# Side-chain changes in a minibinder against a polyhydroxyalkanoic acid system protein

The starting design is an 88-residue, three-helix minibinder that lays its second helix across a largely hydrophobic surface of its target, the polyhydroxyalkanoic acid system protein from Candidatus Accumulibacter.

Target sequence: MSDINIRRQHGKTRADARSSAEHMASELKEEFDLDYAWNGDVMRFKRPGLTGELSLDDSEVTLHIHLGFLLFALKPTIEREVHRFFDENFPT

Starting design: MKRERAERFLARLFQRQMEALEEAVRRNPHLRPYIEDDFVAFAIFFAFIFALFAAASHHHHHGGGGTRRVFRLFLRYVRRFRRRLRRA

The predicted pose of the binder on its target:
Amino acid sequence: MSDINIRRQHGKTRADARSSAEHMASELKEEFDLDYAWNGDVMRFKRPGLTGELSLDDSEVTLHIHLGFLLFALKPTIEREVHRFFDENFPT
Amino acid sequence: MKRERAERFLARLFQRQMEALEEAVRRNPHLRPYIEDDFVAFAIFFAFIFALFAAASHHHHHGGGGTRRVFRLFLRYVRRFRRRLRRA
Repeated sequence: MSDINIRRQHGKTRADARSSAEHMASELKEEFDLDYAWNGDVMRFKRPGLTGELSLDDSEVTLHIHLGFLLFALKPTIEREVHRFFDENFPT
Repeated sequence: MKRERAERFLARLFQRQMEALEEAVRRNPHLRPYIEDDFVAFAIFFAFIFALFAAASHHHHHGGGGTRRVFRLFLRYVRRFRRRLRRA
């Protein structure tokens, strides 16, 4: 099981959220060779071990990530802890 | 303070994964190329999680200067750890 899906309010305008996402992706491209492209307000990204997409609308950001690591011993714990973290600190 | 607690949680989660990867390399040196890919994938995943946290915890008046600064500190830490993985 390698899919992580997170949906949360971004609390910005769509344009500001898009600009923030683009800035982060460009830094990750420079540091880690992350390949990404936008199609409208959906960014798809990939590199060895990780693919996914980030989607924006006027209020929410949705992140869908496939993790392909062979040695990711804490993956089930990480999925559970990430969801618990967002549920506890940012209810709905 | 929700932001400080959340930052400590994310740092602890990242540190646990880094320690597990270091141990795996130490026990199985032939796995280093695969572990480096796993580390980079995890670092990217963590960066996206951090960005979502920053977006969800904003307080509107002072912009995102602090968020970008924290993200850069995170990348600096990742570079240091990546160098450690490559050294052996």

On binder helix 2, I44, F45, F48 and L52 reach nonpolar side chains on the target's strands and helices, while D37 forms a salt bridge with target R47. Helix 1 rests against target E81 and F85, and helix 3 follows the target helix bearing H23, E27, E31 and F32.

All structures and outcomes here are computed predictions, not laboratory measurements. Each candidate is made from, and compared with, the best design so far, called the parent sequence. Changes always refer to binder residues.

## 1. Q17N and R72N

Together, Q17N and R72N are predicted to weaken affinity. In the parent sequence, Q17 on helix 1 grazes target L71, L74 and I78, and R72 on helix 3 grazes target E27. The candidate cannot be placed reliably on the target, and these light contacts do not explain why. Neither change is kept.

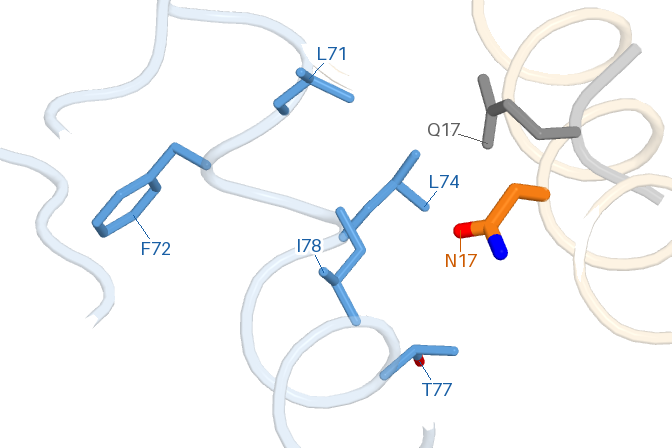
Q17N beside target L71, F72, L74, T77 and I78, with the old side chain gray, the new one orange and target residues blue. In every panel, a dashed line is a polar contact in that particular model; only those that persist from model to model count as bonds in the text.

## 2. A6S, I44F and F53L

For predicted binding, the combination of A6S, I44F and F53L is detrimental. Binder I44 sits among target L28, F32, L34, R47 and L50, while binder A6 and F53 both meet target F85. No dependable binding arrangement emerges afterward. A phenyl ring may crowd the site around position 44, but the other changes could equally be responsible. All are dropped.

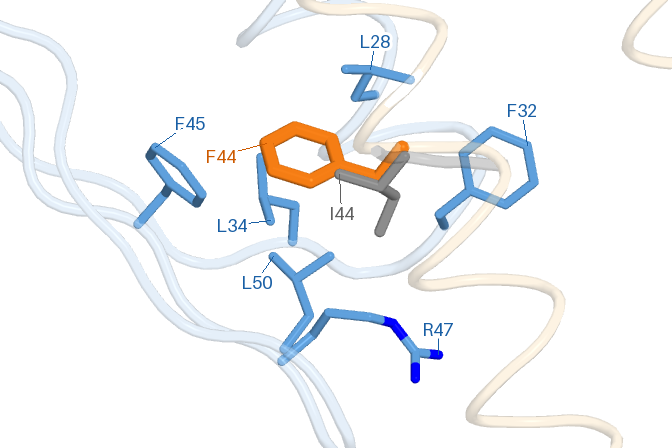
I44F among target L28, F32, L34, F45, R47 and L50.

## 3. F45I

The F45I variant has a predicted affinity similar to that of the parent sequence. Isoleucine retains the ring's contacts with target I4, I65 and I78 and adds L67, although binder A41 loses target G49 and binder L52 loses target L63. This patch appears to accept a bulky aliphatic group in place of an aromatic one. F45 stays.

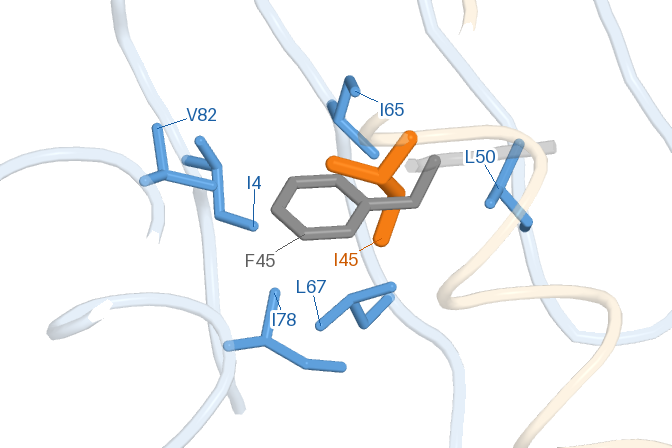
F45I with target I4, L50, I65, L67, I78 and V82.

## 4. D37E and T67R

With D37E and T67R, the complex is expected to form more readily. The longer E37 preserves the salt bridge to target R47 but not the backbone hydrogen bond. On helix 3, T67 has no lasting contact, whereas R67 lies near target K12, a like-charge pairing that would ordinarily repel. The contacts do not explain the gain. Both changes are carried forward.

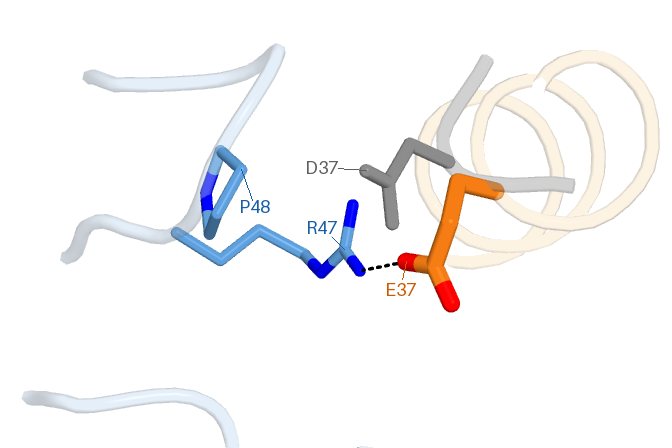
D37E next to target R47 and P48.

## 5. Q17L

Q17L weakens predicted affinity. Glutamine lies against target L74 and I78, whereas leucine only brushes L74. The binder shifts, bringing its R12 and R16 near target R84 and separating its A6 from target F85. Poorer packing and charge repulsion may both contribute, so a nonpolar neighborhood does not guarantee that a nonpolar replacement helps. Q17 is retained.

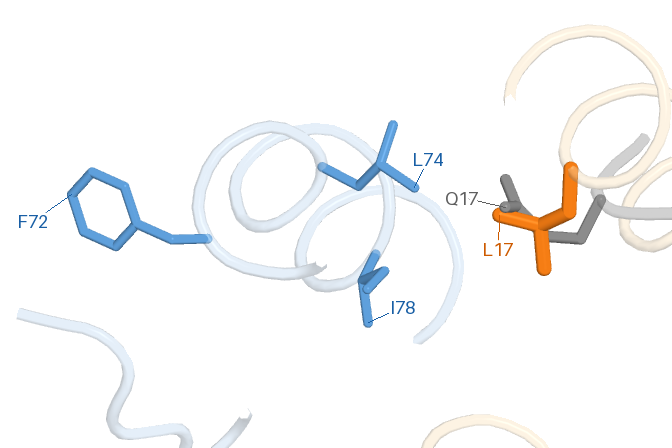
Q17L near target F72, L74 and I78.

## 6. L13Y and F48V

For modelled binding, L13Y with F48V is strongly detrimental. Binder L13 only skims target I78, E81 and V82, but binder F48 is embedded among target M24, L28, L34, F45, L54 and L63. The candidate's placement becomes uncertain. Valine would plausibly leave this pocket underfilled, though its effect cannot be separated from the tyrosine's. The parent sequence stands.

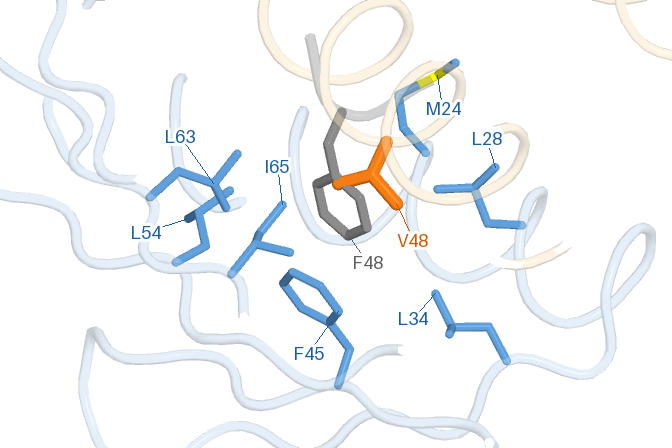
F48V among target M24, L28, L34, F45, L54, L63 and I65.

## 7. L52V

The L52V variant has higher predicted affinity than the parent sequence. Leucine at this helix 2 position contacts target I6, V61, L63 and F86; valine keeps V61 and L63 and adds R8. The smaller hydrophobic group may sit more comfortably against the target's strands, although the contacts alone do not establish this. L52V is carried forward.

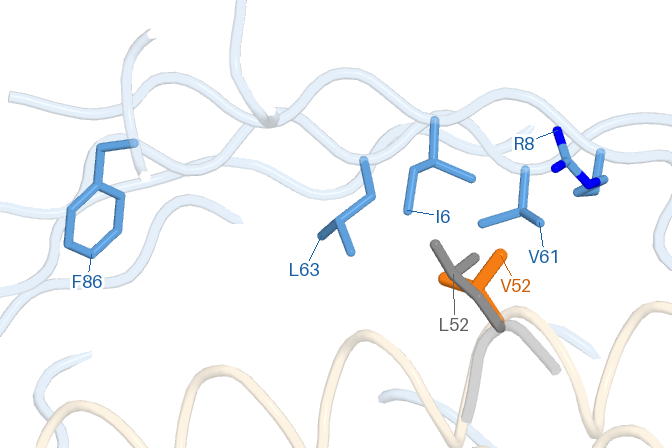
L52V with target I6, R8, V61, L63 and F86.

## 8. A41I

With A41I, the complex is predicted to form about as readily as before. Alanine on helix 2 meets target G49, and isoleucine extends to L50 and L70 as well. The binder also gains contacts with target L71 and F72, but its V40 loses target R47 and its F48 loses target L54. The gains and losses may cancel, and A41 stays.

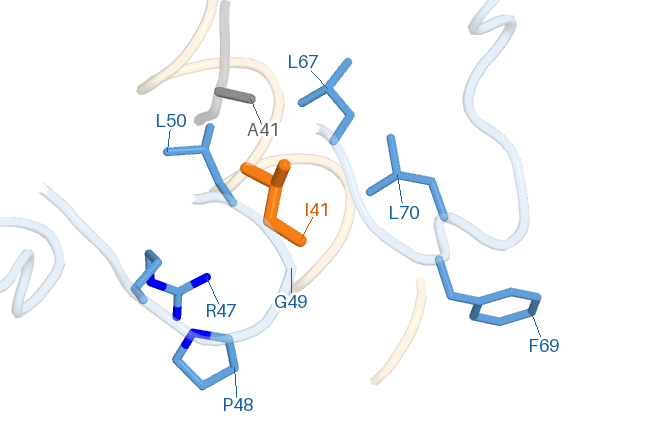
A41I beside target R47, P48, G49, L50, L67, F69 and L70.

## 9. Q17L and A47M

Q17L with A47M greatly weakens computed affinity. Position 17 has no persistent contact in either structure. On helix 2, A47 touches target L28, and methionine also reaches M24. The binder moves, and its A43, I44 and F45 lose target F32, L34 and L67, respectively. Methionine may wedge the helix out of place, but Q17L is unfavorable alone in candidate 5 and could share responsibility. Both are discarded.

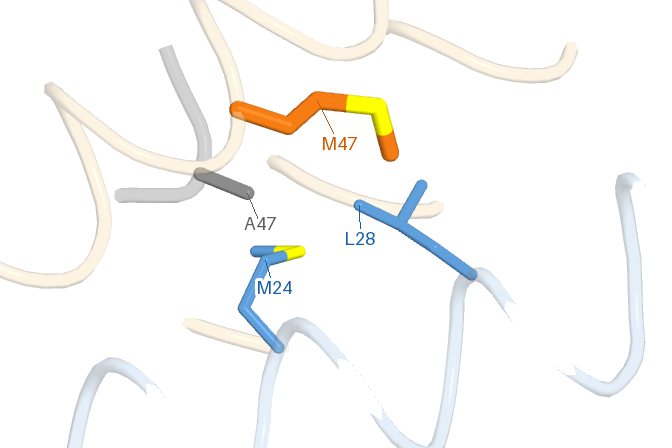
A47M against target M24 and L28.

## 10. I44T and A55L

For predicted binding, I44T with A55L is about neutral. Threonine keeps target F32, R47 and L50 but gives up the nonpolar L28 and L34. Farther along helix 2, leucine exchanges alanine's contact with target H10 for target A17, M24 and V61. Added hydrophobic packing at one site may offset its loss at the other. Neither change is adopted.

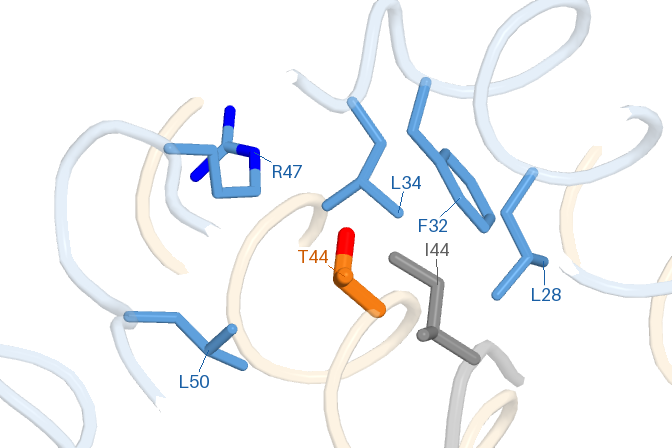
I44T among target L28, F32, L34, R47 and L50.

## 11. A20E, Y34E and Y77M

The variant with A20E, Y34E and Y77M has higher computed affinity. None of the replaced residues engages the target consistently. E20 on helix 1 now forms a salt bridge with target K75, E34 grazes target L71, and M77 makes no stable contact. Binder Q17 also gains a hydrogen bond to the K75 backbone, and binder L21 meets target F72. The charge pair plausibly anchors helix 1, although it is not tested alone. All three changes are carried forward.

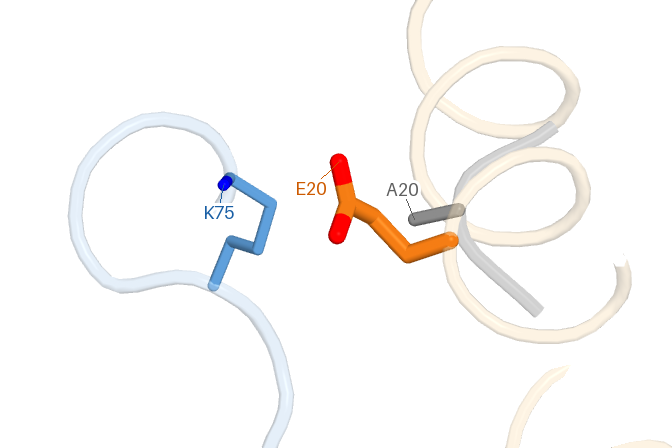
A20E beside target K75, with the old binder laid onto the new pose.

## 12. A6L, F9R and F48Q

With A6L, F9R and F48Q, the complex is expected to form far less readily. In the parent sequence, A6 and F9 rest on target F85, and F48 fills its nonpolar pocket. The candidate has no well-defined bound position. Burying a polar amide there is probably costly, consistent with candidate 6, but again F48 is not changed alone. The set is rejected.

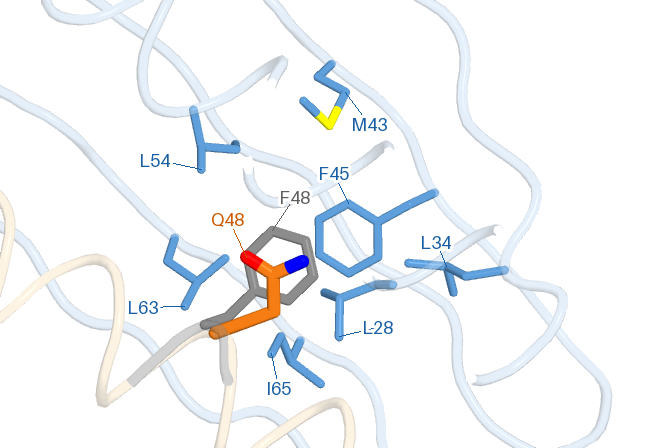
F48Q among target L28, L34, M43, F45, L54, L63 and I65.

## 13. A51F and F71L

A51F with F71L improves predicted affinity. On helix 2, A51 reaches only target M24, whereas F51 also covers S20, A21 and L54. On helix 3, leucine at position 71 keeps target M24 and E27 but releases L28, and binder R67 settles against target K12 and S20. The new ring appears to fill spare space, perhaps with the smaller leucine making room. Both changes are carried forward.

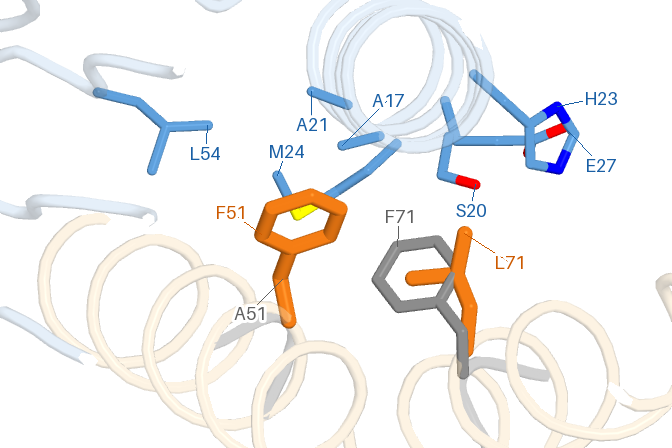
A51F and F71L with target A17, S20, A21, H23, M24, E27 and L54.

## 14. K2F and L75A

For computed binding, K2F with L75A is highly detrimental. Position 2 has no regular target partner before or after. On helix 3, L75 lightly touches target E27, while alanine grazes E31 and F32. Helix 1 gains some contacts, but its L10, L13 and R16 lose target F85, V82 and I78, respectively. This pair alone cannot show which change is responsible, and neither is kept.

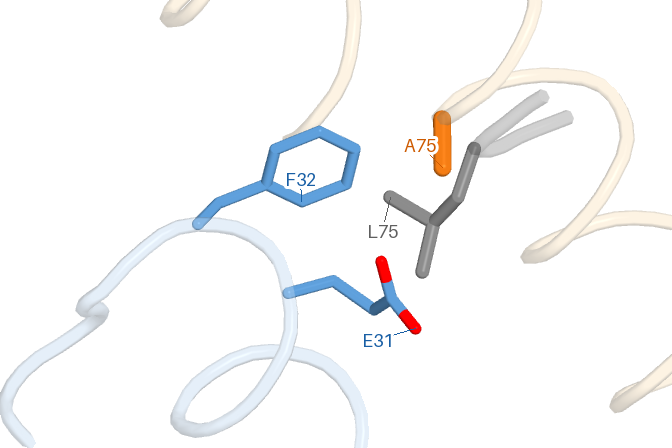
L75A near target E31 and F32, with the old binder laid onto the new pose.

## 15. N28F and H58Y

The variant with N28F and H58Y has much lower predicted affinity. Both positions lie in binder loops. F28 makes fuller contact with target F72 than asparagine does, while Y58 loses histidine's marginal contact with target G11. Binder L13 and R16 again lose target V82 and I78, and binder Q17 loses a hydrogen bond to the target A73 backbone. The local contacts do not account for so large a decline. Both changes are dropped.

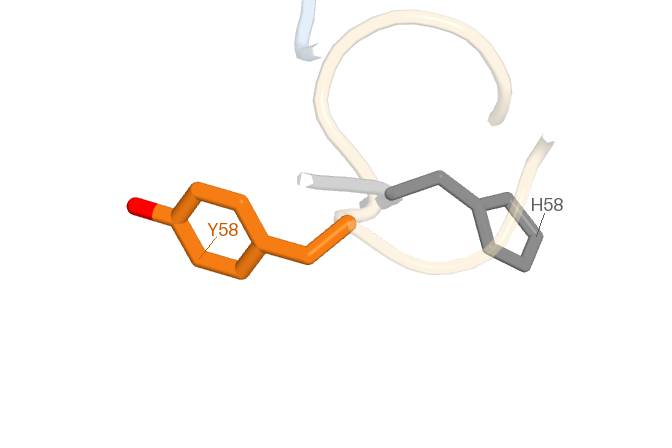
H58Y, with no target residue close enough to be drawn.

## 16. L75A

With L75A alone, the complex is predicted to form far less readily, so this change suffices for a loss like that of candidate 14. A slight contact with target E27 gives way to slight ones with E31 and F32, while binder L13, R16 and Q17 lose target V82, I78 and A73. Since leucine hardly engages the target, it may instead brace the binder's own helices. L75 stays.

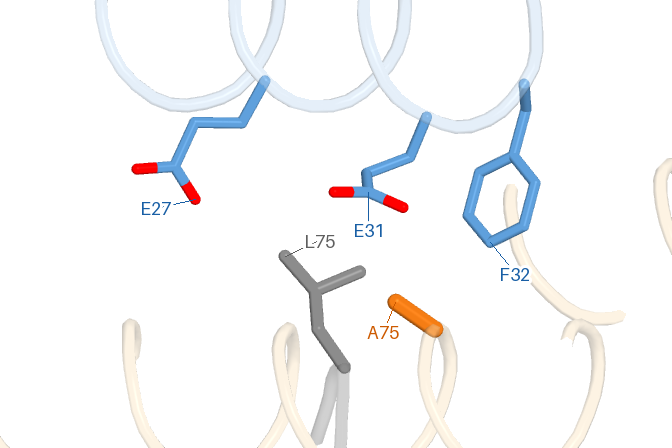
L75A beside target E27, E31 and F32.

## 17. Q17L, H60Y and L75A

Together, Q17L, H60Y and L75A sharply weaken modelled affinity. Binder Q17 lies against target L74 and hydrogen-bonds to the backbone of A73 and K75; leucine, whose side chain cannot make such bonds, meets target I78 instead. Loop position 60 remains disengaged, and A75 contacts target E31 instead of grazing E27. Q17L and L75A are each unfavorable alone, so little can be inferred about H60Y. None is retained.

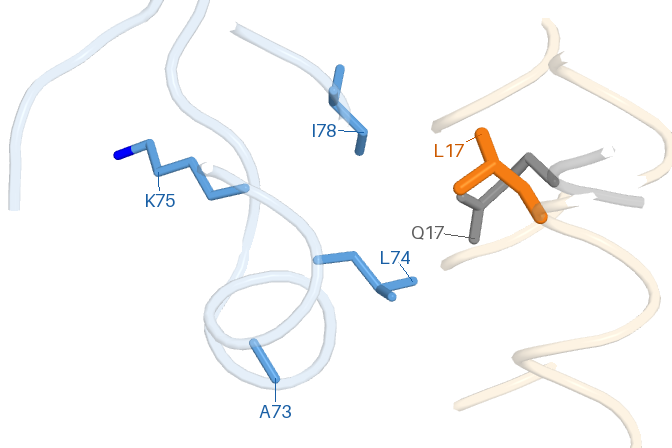
Q17L with target A73, L74, K75 and I78.

## 18. F45A

For predicted binding, F45A is severely detrimental. The binder's ring presses against target I4, I65, L67 and L74, whereas alanine scarcely reaches L50, I65 and L67. Binder I49 picks up target I4 and I6, but helix 1 loses packing along target I78, V82 and F85. Given that isoleucine is tolerated in candidate 3, the site seems to need hydrophobic bulk more than aromaticity. F45 is kept.

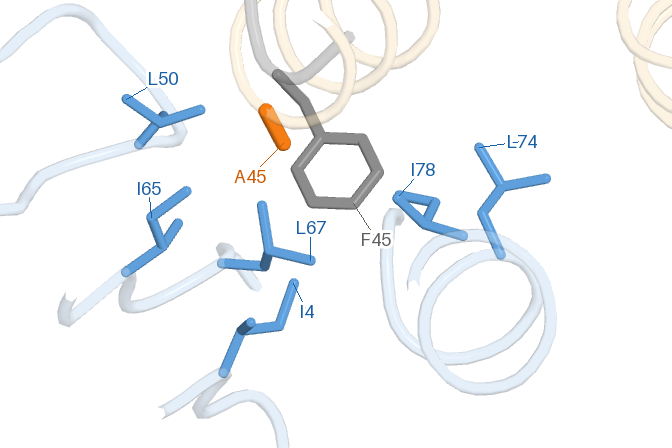
F45A among target I4, L50, I65, L67, L74 and I78.

## Final design and target preferences

The best design is candidate 13, which is predicted to bind far better than the start and has a confidently modelled interface. It carries A20E, Y34E, D37E, A51F, L52V, T67R, F71L and Y77M.

Final design: MKRERAERFLARLFQRQMEELEEAVRRNPHLRPEIEEDFVAFAIFFAFIFFVFAAASHHHHHGGGGRRRVLRLFLRMVRRFRRRLRRA

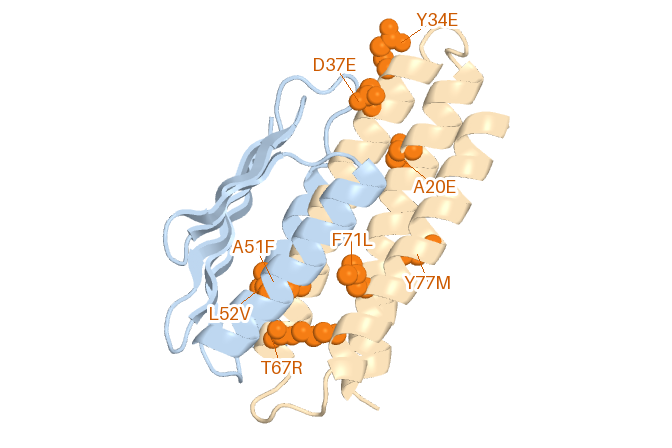
The final complex, with the target pale blue, the binder pale orange and side chains that differ from the start as orange spheres.

The predictions favor a central hydrophobic helix with side chains sized to each site. Binder position 45 suits phenylalanine or isoleucine against target I4, I65 and L67, and position 52 prefers valine to leucine. Binder F48 fills the pocket lined by target L28, L34, F45 and L63, flanked by binder I44 and F51. Evidence for these last three positions comes only from combined changes, with F51 favored alongside leucine at 71.

Around this core, the favored designs pair binder E20 with target K75 and binder E37 with target R47. They keep glutamine at 17, where it can hydrogen-bond to the target's loop backbone, and leucine at 75, despite its slight direct contact.

The predictions argue against alanine at binder positions 45 and 75 and leucine at 17. Less certainly, because other changes accompany them, they also disfavor small or polar residues at 48, phenylalanine at 44 and methionine at 47.